Editing an antibody Fv against a DUF2187 domain-containing protein

The target is a DUF2187 domain-containing protein from Bacillales: MTEETEKVSKGKKADVGDTISILSGSEKGKKGRVIVVRDNSVIVELGINPKKDEPIKTVISHKRYKVVK

The starting Fv, with VH and VL each numbered sequentially, is: VH: EVQLQQSGPELVQPGASVKISCKTSGYTFTYLDMHWVKQSHGKSLEWIGGISPYSGKASYKQSFKDKATLTVDKSSSTAYMELNSLTSEDSAVYYCATGFFFYWGQGTLVTVSA VL: DILLTQSPAILSVSPGERVSFSCRASQSVSNNLHWFQQRINGSPRLLIEYASNSQSGIPSRFSGSGSGTDFTLTINSVESEDIADYYCQQEYSSPATFGSGTKLEIK

Co-folded model of the target and the binder:
Amino acid sequence: MTEETEKVSKGKKADVGDTISILSGSEKGKKGRVIVVRDNSVIVELGINPKKDEPIKTVISHKRYKVVK
Amino acid sequence: EVQLQQSGPELVQPGASVKISCKTSGYTFTYLDMHWVKQSHGKSLEWIGGISPYSGKASYKQSFKDKATLTVDKSSSTAYMELNSLTSEDSAVYYCATGFFFYWGQGTLVTVSA
Amino acid sequence: DILLTQSPAILSVSPGERVSFSCRASQSVSNNLHWFQQRINGSPRLLIEYASNSQSGIPSRFSGSGSGTDFTLTINSVESEDIADYYCQQEYSSPATFGSGTKLEIK
Repeated sequence: MTEETEKVSKGKKADVGDTISILSGSEKGKKGRVIVVRDNSVIVELGINPKKDEPIKTVISHKRYKVVK
Repeated sequence: EVQLQQSGPELVQPGASVKISCKTSGYTFTYLDMHWVKQSHGKSLEWIGGISPYSGKASYKQSFKDKATLTVDKSSSTAYMELNSLTSEDSAVYYCATGFFFYWGQGTLVTVSA
Repeated sequence: DILLTQSPAILSVSPGERVSFSCRASQSVSNNLHWFQQRINGSPRLLIEYASNSQSGIPSRFSGSGSGTDFTLTINSVESEDIADYYCQQEYSSPATFGSGTKLEIK
């Protein structure tokens, strides 16, 4: 029986600067750098929009990603 | 923790301009777009516009295009909104908001004297 | 611009009652519909994002549902601290727009 309780030891919640991999939704499979940690989600930067030269940012629920670094 | 601290209330005469500041802390200023929202007394919230502190580029709701000017100062992590040619219809509380509207300033009351 | 119509304008209920707030969009916003609480003299506070994702620190009695054009915020058992105005907001299409609001009163 694995420890399924939650993020007691920091297992699920990323910190600012972490790289995450998106597990579901329209961004599934993409990686992003966490720029803000909110209570139930992170704001991540996925890359630069080449036409606008602006960062691509989105909100990902804590249950929709895994930390990859 | 993220905080947005707005400048204090303004009492101004018709035809004047006002510049409202929104000083940020607790995150890297260039990472999040800043939005400005108007709330007239007894009325709903109305989006005015937004600005990227990364590029300095702003966008506006059409009805505010000739009324509001959004700027940022990266060195002080502060966003600004200037409202020009004030009339009584501009009397409202104005908010700055960021983080996909999760973080809000405390609001700035602008009163245009009759 | 996408119009968000909130109904009713005023909800007046007793403590412990279940209440629902309606928000209808003039065109589909998918799930890009969010709910805010604003107490008197306070700033708006994000309660629910993306139709149903409750923010941490929001009492469990609050929930959101819906997609497309028809959205609902529900308080299962209203408490006196819930006296506030409630707004829906969409970010599906620029410009972002807010609903006209529903005022919750406790009898």

Every structure and binding outcome described here is a computational prediction, not a measurement.

The first design makes the edit VL Q55A, which is predicted to be highly beneficial for binding. The glutamine, in CDR-L2, only grazes target R38 and N40, and the alanine makes no lasting contact. The changes appear nearby: VH F102 gains packing against target I43 and V59, and VL S56 gains a hydrogen bond to target D39, while VH G99 loses its backbone hydrogen bond to target R38. Trimming the glutamine probably lets its neighbours settle more closely against the target. This design becomes the parent sequence.

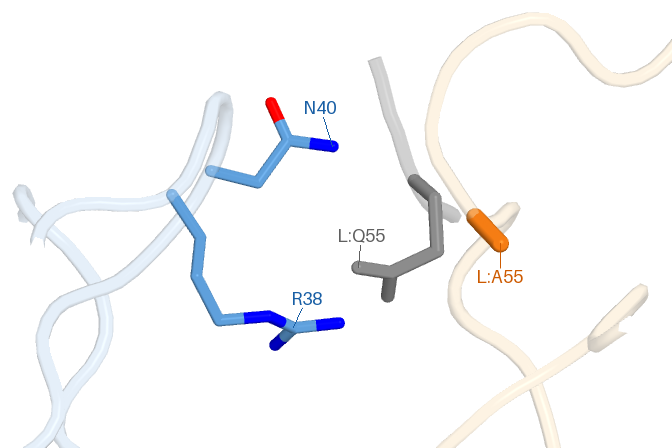
VL Q55A beside target R38 and N40, with the old side chain in gray, the new one in orange and target residues in blue. Dashes in these pictures mark polar contacts in a single prediction; the description keeps to bonds found in a majority of the models.

For the VH F100Y variant, predicted affinity falls relative to the parent sequence. This CDR-H3 phenylalanine lies against target I43, K57, T58 and V59. Tyrosine keeps I43 and V59 and hydrogen-bonds to the K57 backbone, but gives up the packing on K57 and T58. The new bond apparently does not repay the lost packing, so phenylalanine stays.

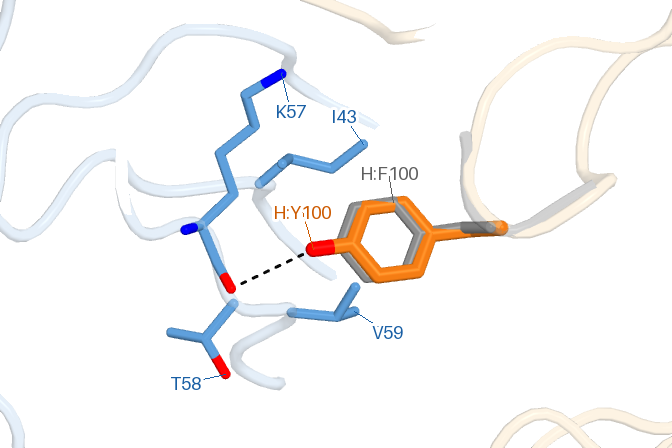
VH F100Y among target I43, K57, T58 and V59.

It would seem that VH M34I + VH P53T leaves predicted affinity higher. Neither position, in CDR-H1 and CDR-H2 respectively, holds a steady contact with the target before or after, so the contacts do not explain the gain. An effect on loop shape is possible, but neither edit can be credited alone. Both enter the parent sequence.

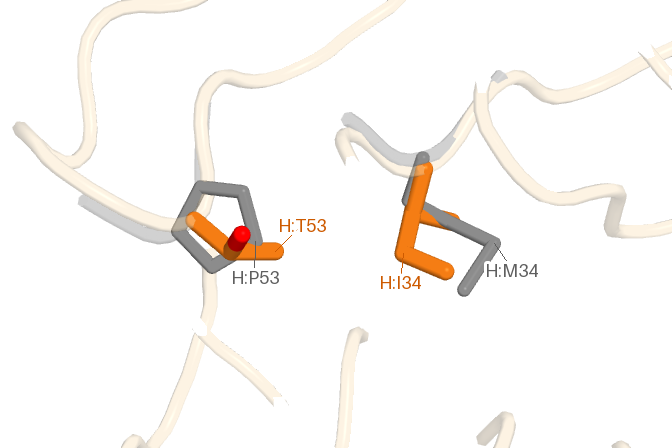
VH M34I + VH P53T, with no target residue near enough to draw.

The VH T30K + VL S30G variant is predicted to bind about as strongly as the parent sequence. At VH 30 in CDR-H1, threonine and lysine both merely brush target K57, and VL 30 in CDR-L1 has no stable contact as either serine or glycine. There seems little to gain or lose at these peripheral sites, and the pair is not kept.

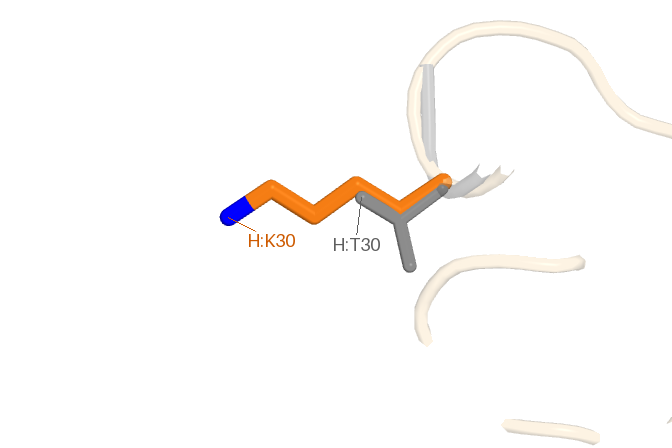
VH T30K, with no target residue close enough to show.

For binding to the target, VH Y103V + VL S30G + VL A96P is computed to be beneficial. Valine removes the glancing contact that the CDR-H3 tyrosine makes with target V36 and R38, while the VL positions, in CDR-L1 and CDR-L3, have no steady target contact either way. Elsewhere, the VL S56 hydrogen bond moves to the backbone of target D39, VH L32 comes away from target I43, and VH F102 from target V59. This suggests a small reseating, though it neither clearly explains the gain nor singles out an edit. All three are carried forward.

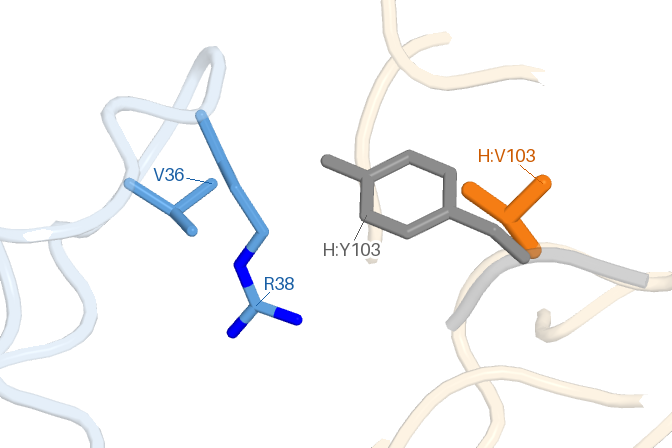
VH Y103V next to target V36 and R38.

For the VH T53A variant, modelled affinity stays level with the parent sequence. Neither side chain engages the target, and the threonine hydroxyl appears dispensable at this CDR-H2 position. The parent sequence retains threonine.

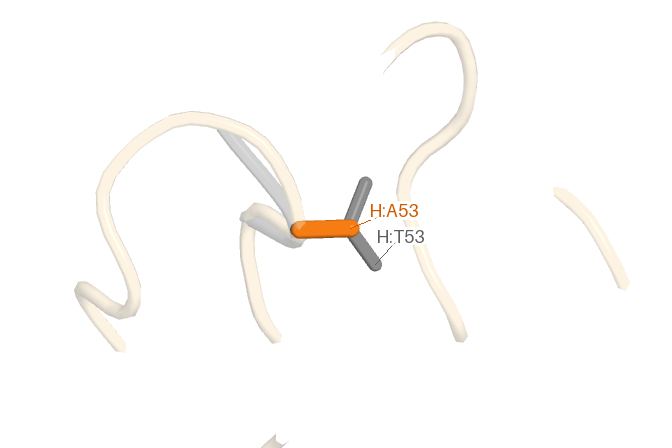
VH T53A, with no target residue within drawing range.

It would seem that VH T30D + VH L32E leaves predicted affinity far lower. In the parent sequence, VH T30 skims target K57 and VH L32, also in CDR-H1, rests on target V36. The variant cannot be placed reliably on the target, so its contacts are unknown. Putting a carboxylate against a valine is the likelier problem, since the charge would shed water without finding a partner, but the aspartate may contribute. Both edits are dropped.

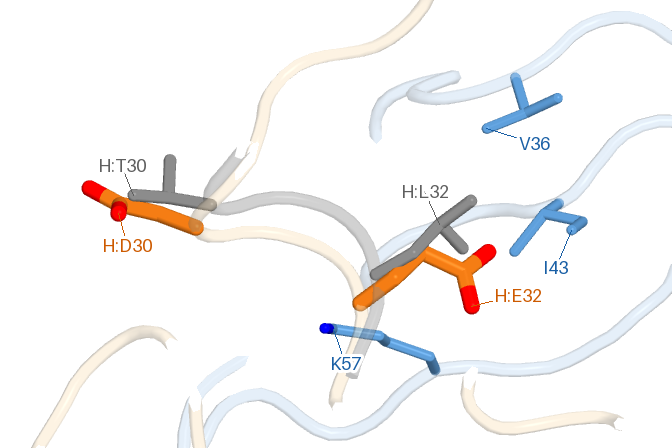
VH T30D + VH L32E laid onto the parent sequence's pose, with target V36, I43 and K57.

It seems from the prediction that the VH T30G variant binds about as strongly as the parent sequence. Glycine remains at the fringe of target K57, just as threonine and lysine do, which suggests that this side chain contributes little. The edit is not adopted.

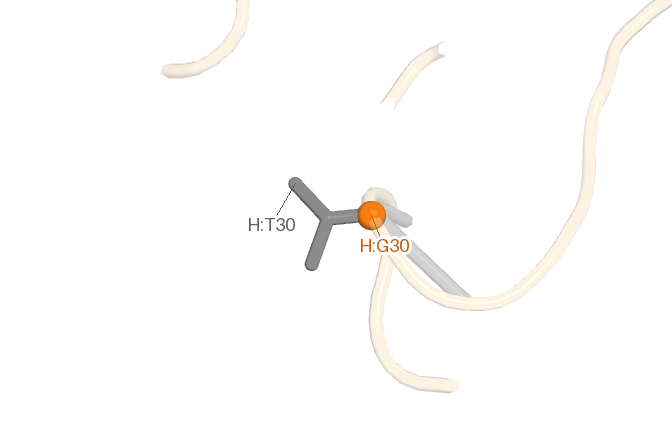
VH T30G, with no target residue near enough to appear.

The edit VH F100Q is predicted to be very harmful to binding. It removes the ring that covers target I43, K57, T58 and V59, and no dependable pose emerges for the variant. Taken with the tyrosine result, this suggests that the patch prefers a flat, nonpolar partner: an added hydroxyl is costly, and a flexible polar amide much more so. Phenylalanine is retained.

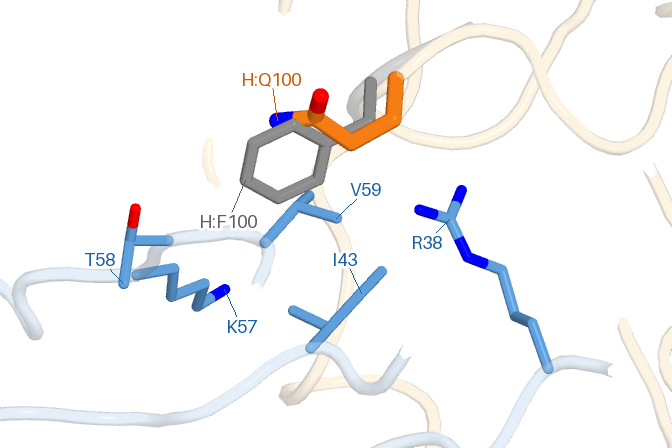
VH F100Q with target R38, I43, K57, T58 and V59.

For the VH L32A + VH S55Y + VL Y50T variant, computed affinity falls steeply relative to the parent sequence. Before the edits, VH L32 meets target V36, VH S55 in CDR-H2 hydrogen-bonds to target E54, and VL Y50 in CDR-L2 leans on target V59. Afterwards the pose is too uncertain to read. Shrinking the leucine and tyrosine could leave gaps over the valines, and a ring in place of serine could crowd the glutamate, but these effects cannot be separated. None of the edits is kept.

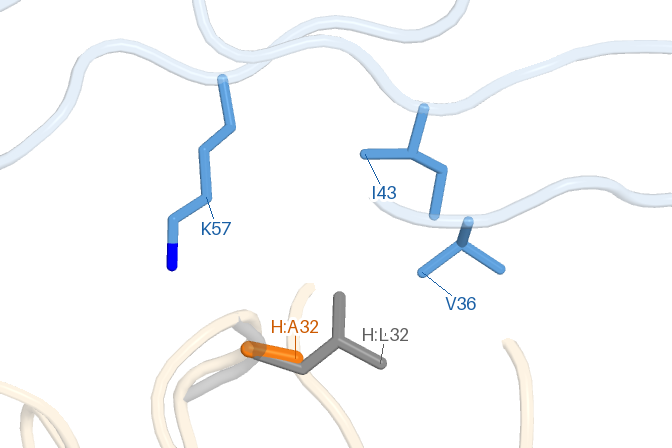
VH L32A superposed on the parent sequence's pose, with target V36, I43 and K57.

VH Y54K would seem to leave predicted affinity lower. The CDR-H2 tyrosine lies against target P55, a favourable pairing of an aromatic face with a proline ring. Lysine finds no lasting contact, even with the acidic target residues D53 and E54 nearby. The lost packing probably accounts for the drop, and tyrosine stays.

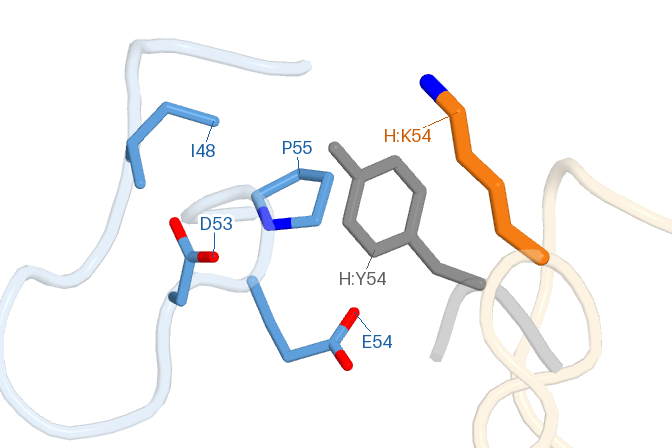
VH Y54K near target I48, D53, E54 and P55.

The VH Y31Q + VH F102E variant is expected to bind far less strongly than the parent sequence. In CDR-H1, glutamine preserves the tyrosine's packing on target I35 and its backbone hydrogen bond to target K57. In CDR-H3, glutamate stays against target R38 and forms a salt bridge with it, but loses the phenylalanine's contacts with target V36 and I43. The pose shifts, VH L32 leaves target V36, and the salt bridge from VH D33 to target K57 breaks. A new charge pair looks like poor compensation for that hydrophobic packing, although the glutamine may share the blame. Both edits are discarded.

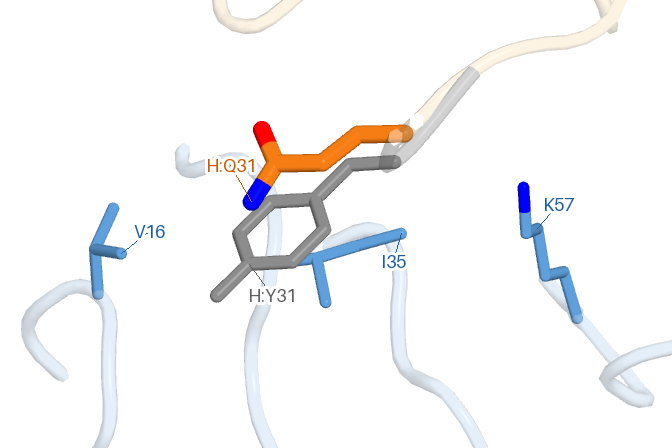
VH Y31Q with target V16, I35 and K57.

For predicted binding, VL S54Y is inconsequential. This CDR-L2 residue hydrogen-bonds to target N40 through its own backbone, and tyrosine does so just as serine does. That presumably explains why so large a change in size is tolerated. The parent sequence keeps serine.

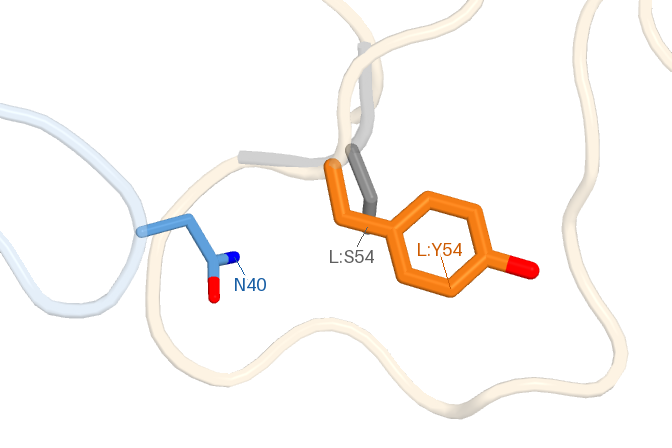
VL S54Y beside target N40.

For the VH F102L + VL S56R variant, predicted affinity drops far below that of the parent sequence. The phenylalanine spans target V36, R38 and I43, while the serine sits against target D39 and hydrogen-bonds to its backbone. The variant has no trustworthy pose, so there is no evidence that arginine pairs with that aspartate. Leucine may lack the reach of the ring, arginine may be too bulky for the serine's place, or both. Neither edit is carried forward.

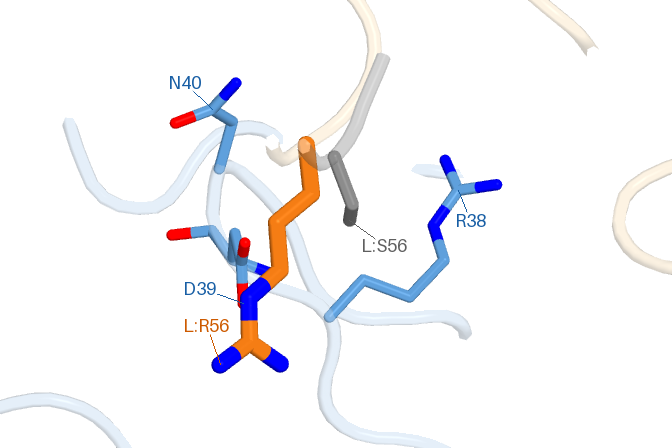
VL S56R laid onto the parent sequence's pose, with target R38, D39 and N40.

It would seem that VH Y31R leaves modelled affinity much lower. Arginine still contacts target I35 and adds a salt bridge to target E45, but the backbone hydrogen bond to target K57 disappears. An exposed salt bridge often yields little because water competes for both charges, and here it apparently cannot make up for the ring and the backbone bond. Tyrosine remains.

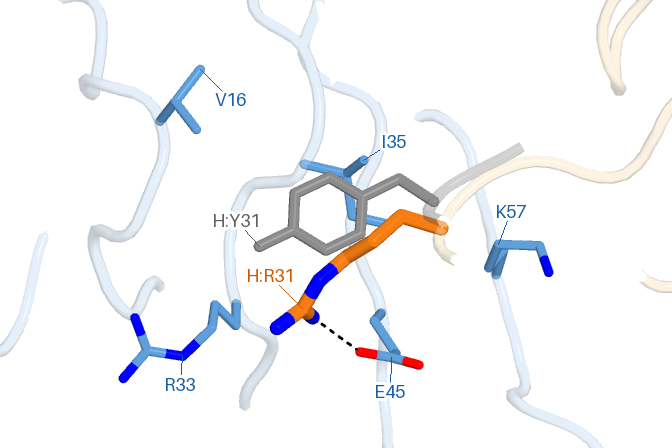
VH Y31R among target V16, R33, I35, E45 and K57.

It seems from the prediction that the VH S55L + VH F102I + VL Y50F variant binds far less strongly than the parent sequence. Leucine cannot supply the serine's hydrogen bond to target E54, isoleucine replaces the flat ring over target V36, R38 and I43 with a branched chain, and VL 50 loses its hydroxyl while keeping the ring that meets target V59 in the parent sequence. With no reliable pose, the loss cannot be assigned to one edit, but nonpolar character alone appears insufficient. The parent sequence is unchanged.

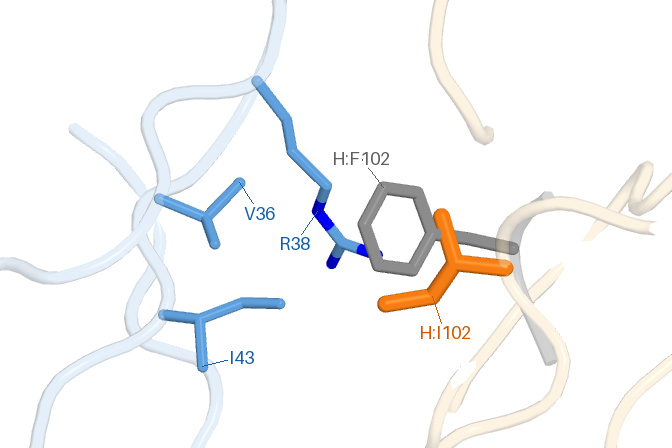
VH F102I superposed on the parent sequence's pose, with target V36, R38 and I43.

The best design overall carries VH M34I + VH P53T + VH Y103V + VL S30G + VL Q55A + VL A96P. Its interface is modelled with confidence, and it is predicted to bind far better than the starting Fv. Its sequence is: VH: EVQLQQSGPELVQPGASVKISCKTSGYTFTYLDIHWVKQSHGKSLEWIGGISTYSGKASYKQSFKDKATLTVDKSSSTAYMELNSLTSEDSAVYYCATGFFFVWGQGTLVTVSA VL: DILLTQSPAILSVSPGERVSFSCRASQSVGNNLHWFQQRINGSPRLLIEYASNSASGIPSRFSGSGSGTDFTLTINSVESEDIADYYCQQEYSSPPTFGSGTKLEIK

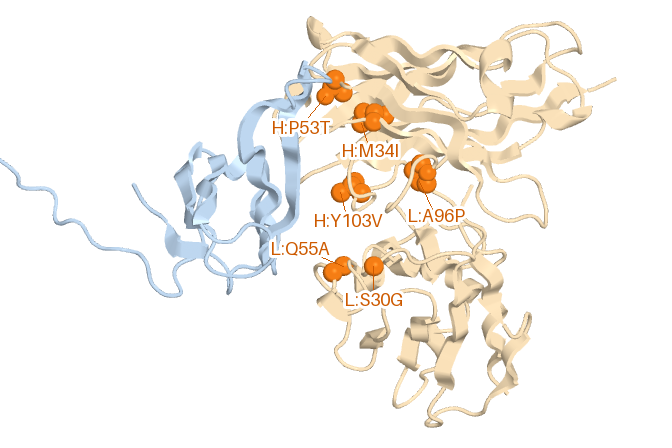
The whole final complex, with the target in pale blue, the binder in pale orange and the side chains that differ from the start as orange spheres.

Against this target, the predictions favor an aromatic centre, with phenylalanine at VH 100 over target I43, K57, T58 and V59, and at VH 102 over target V36, R38 and I43. Around it, VH Y31 covers target I35, VH L32 target V36, VH Y54 target P55 and VL Y50 target V59. Single edits support the choices at VH 31, 54 and 100, whereas the case for VH 32, VH 102 and VL 50 rests on combined edits. In the modelled complex, the acidic VH D33 and VL E49, neither of them edited, pair with target K57 and R38 respectively. Small hydroxyl side chains at VH 52 and 55 engage target E54, VL S56 engages target D39, and the backbone of VL 54 holds target N40.

The predicted gains come from positions with little or no direct contact, most clearly from a small side chain at VL 55, while VH 30, VH 53 and VL 54 tolerate the substitutions tried. The predictions therefore favor adjusting the surroundings while preserving the contact residues. They argue against shrinking the packing side chains, making them more polar, or trading an aromatic contact for a new salt bridge.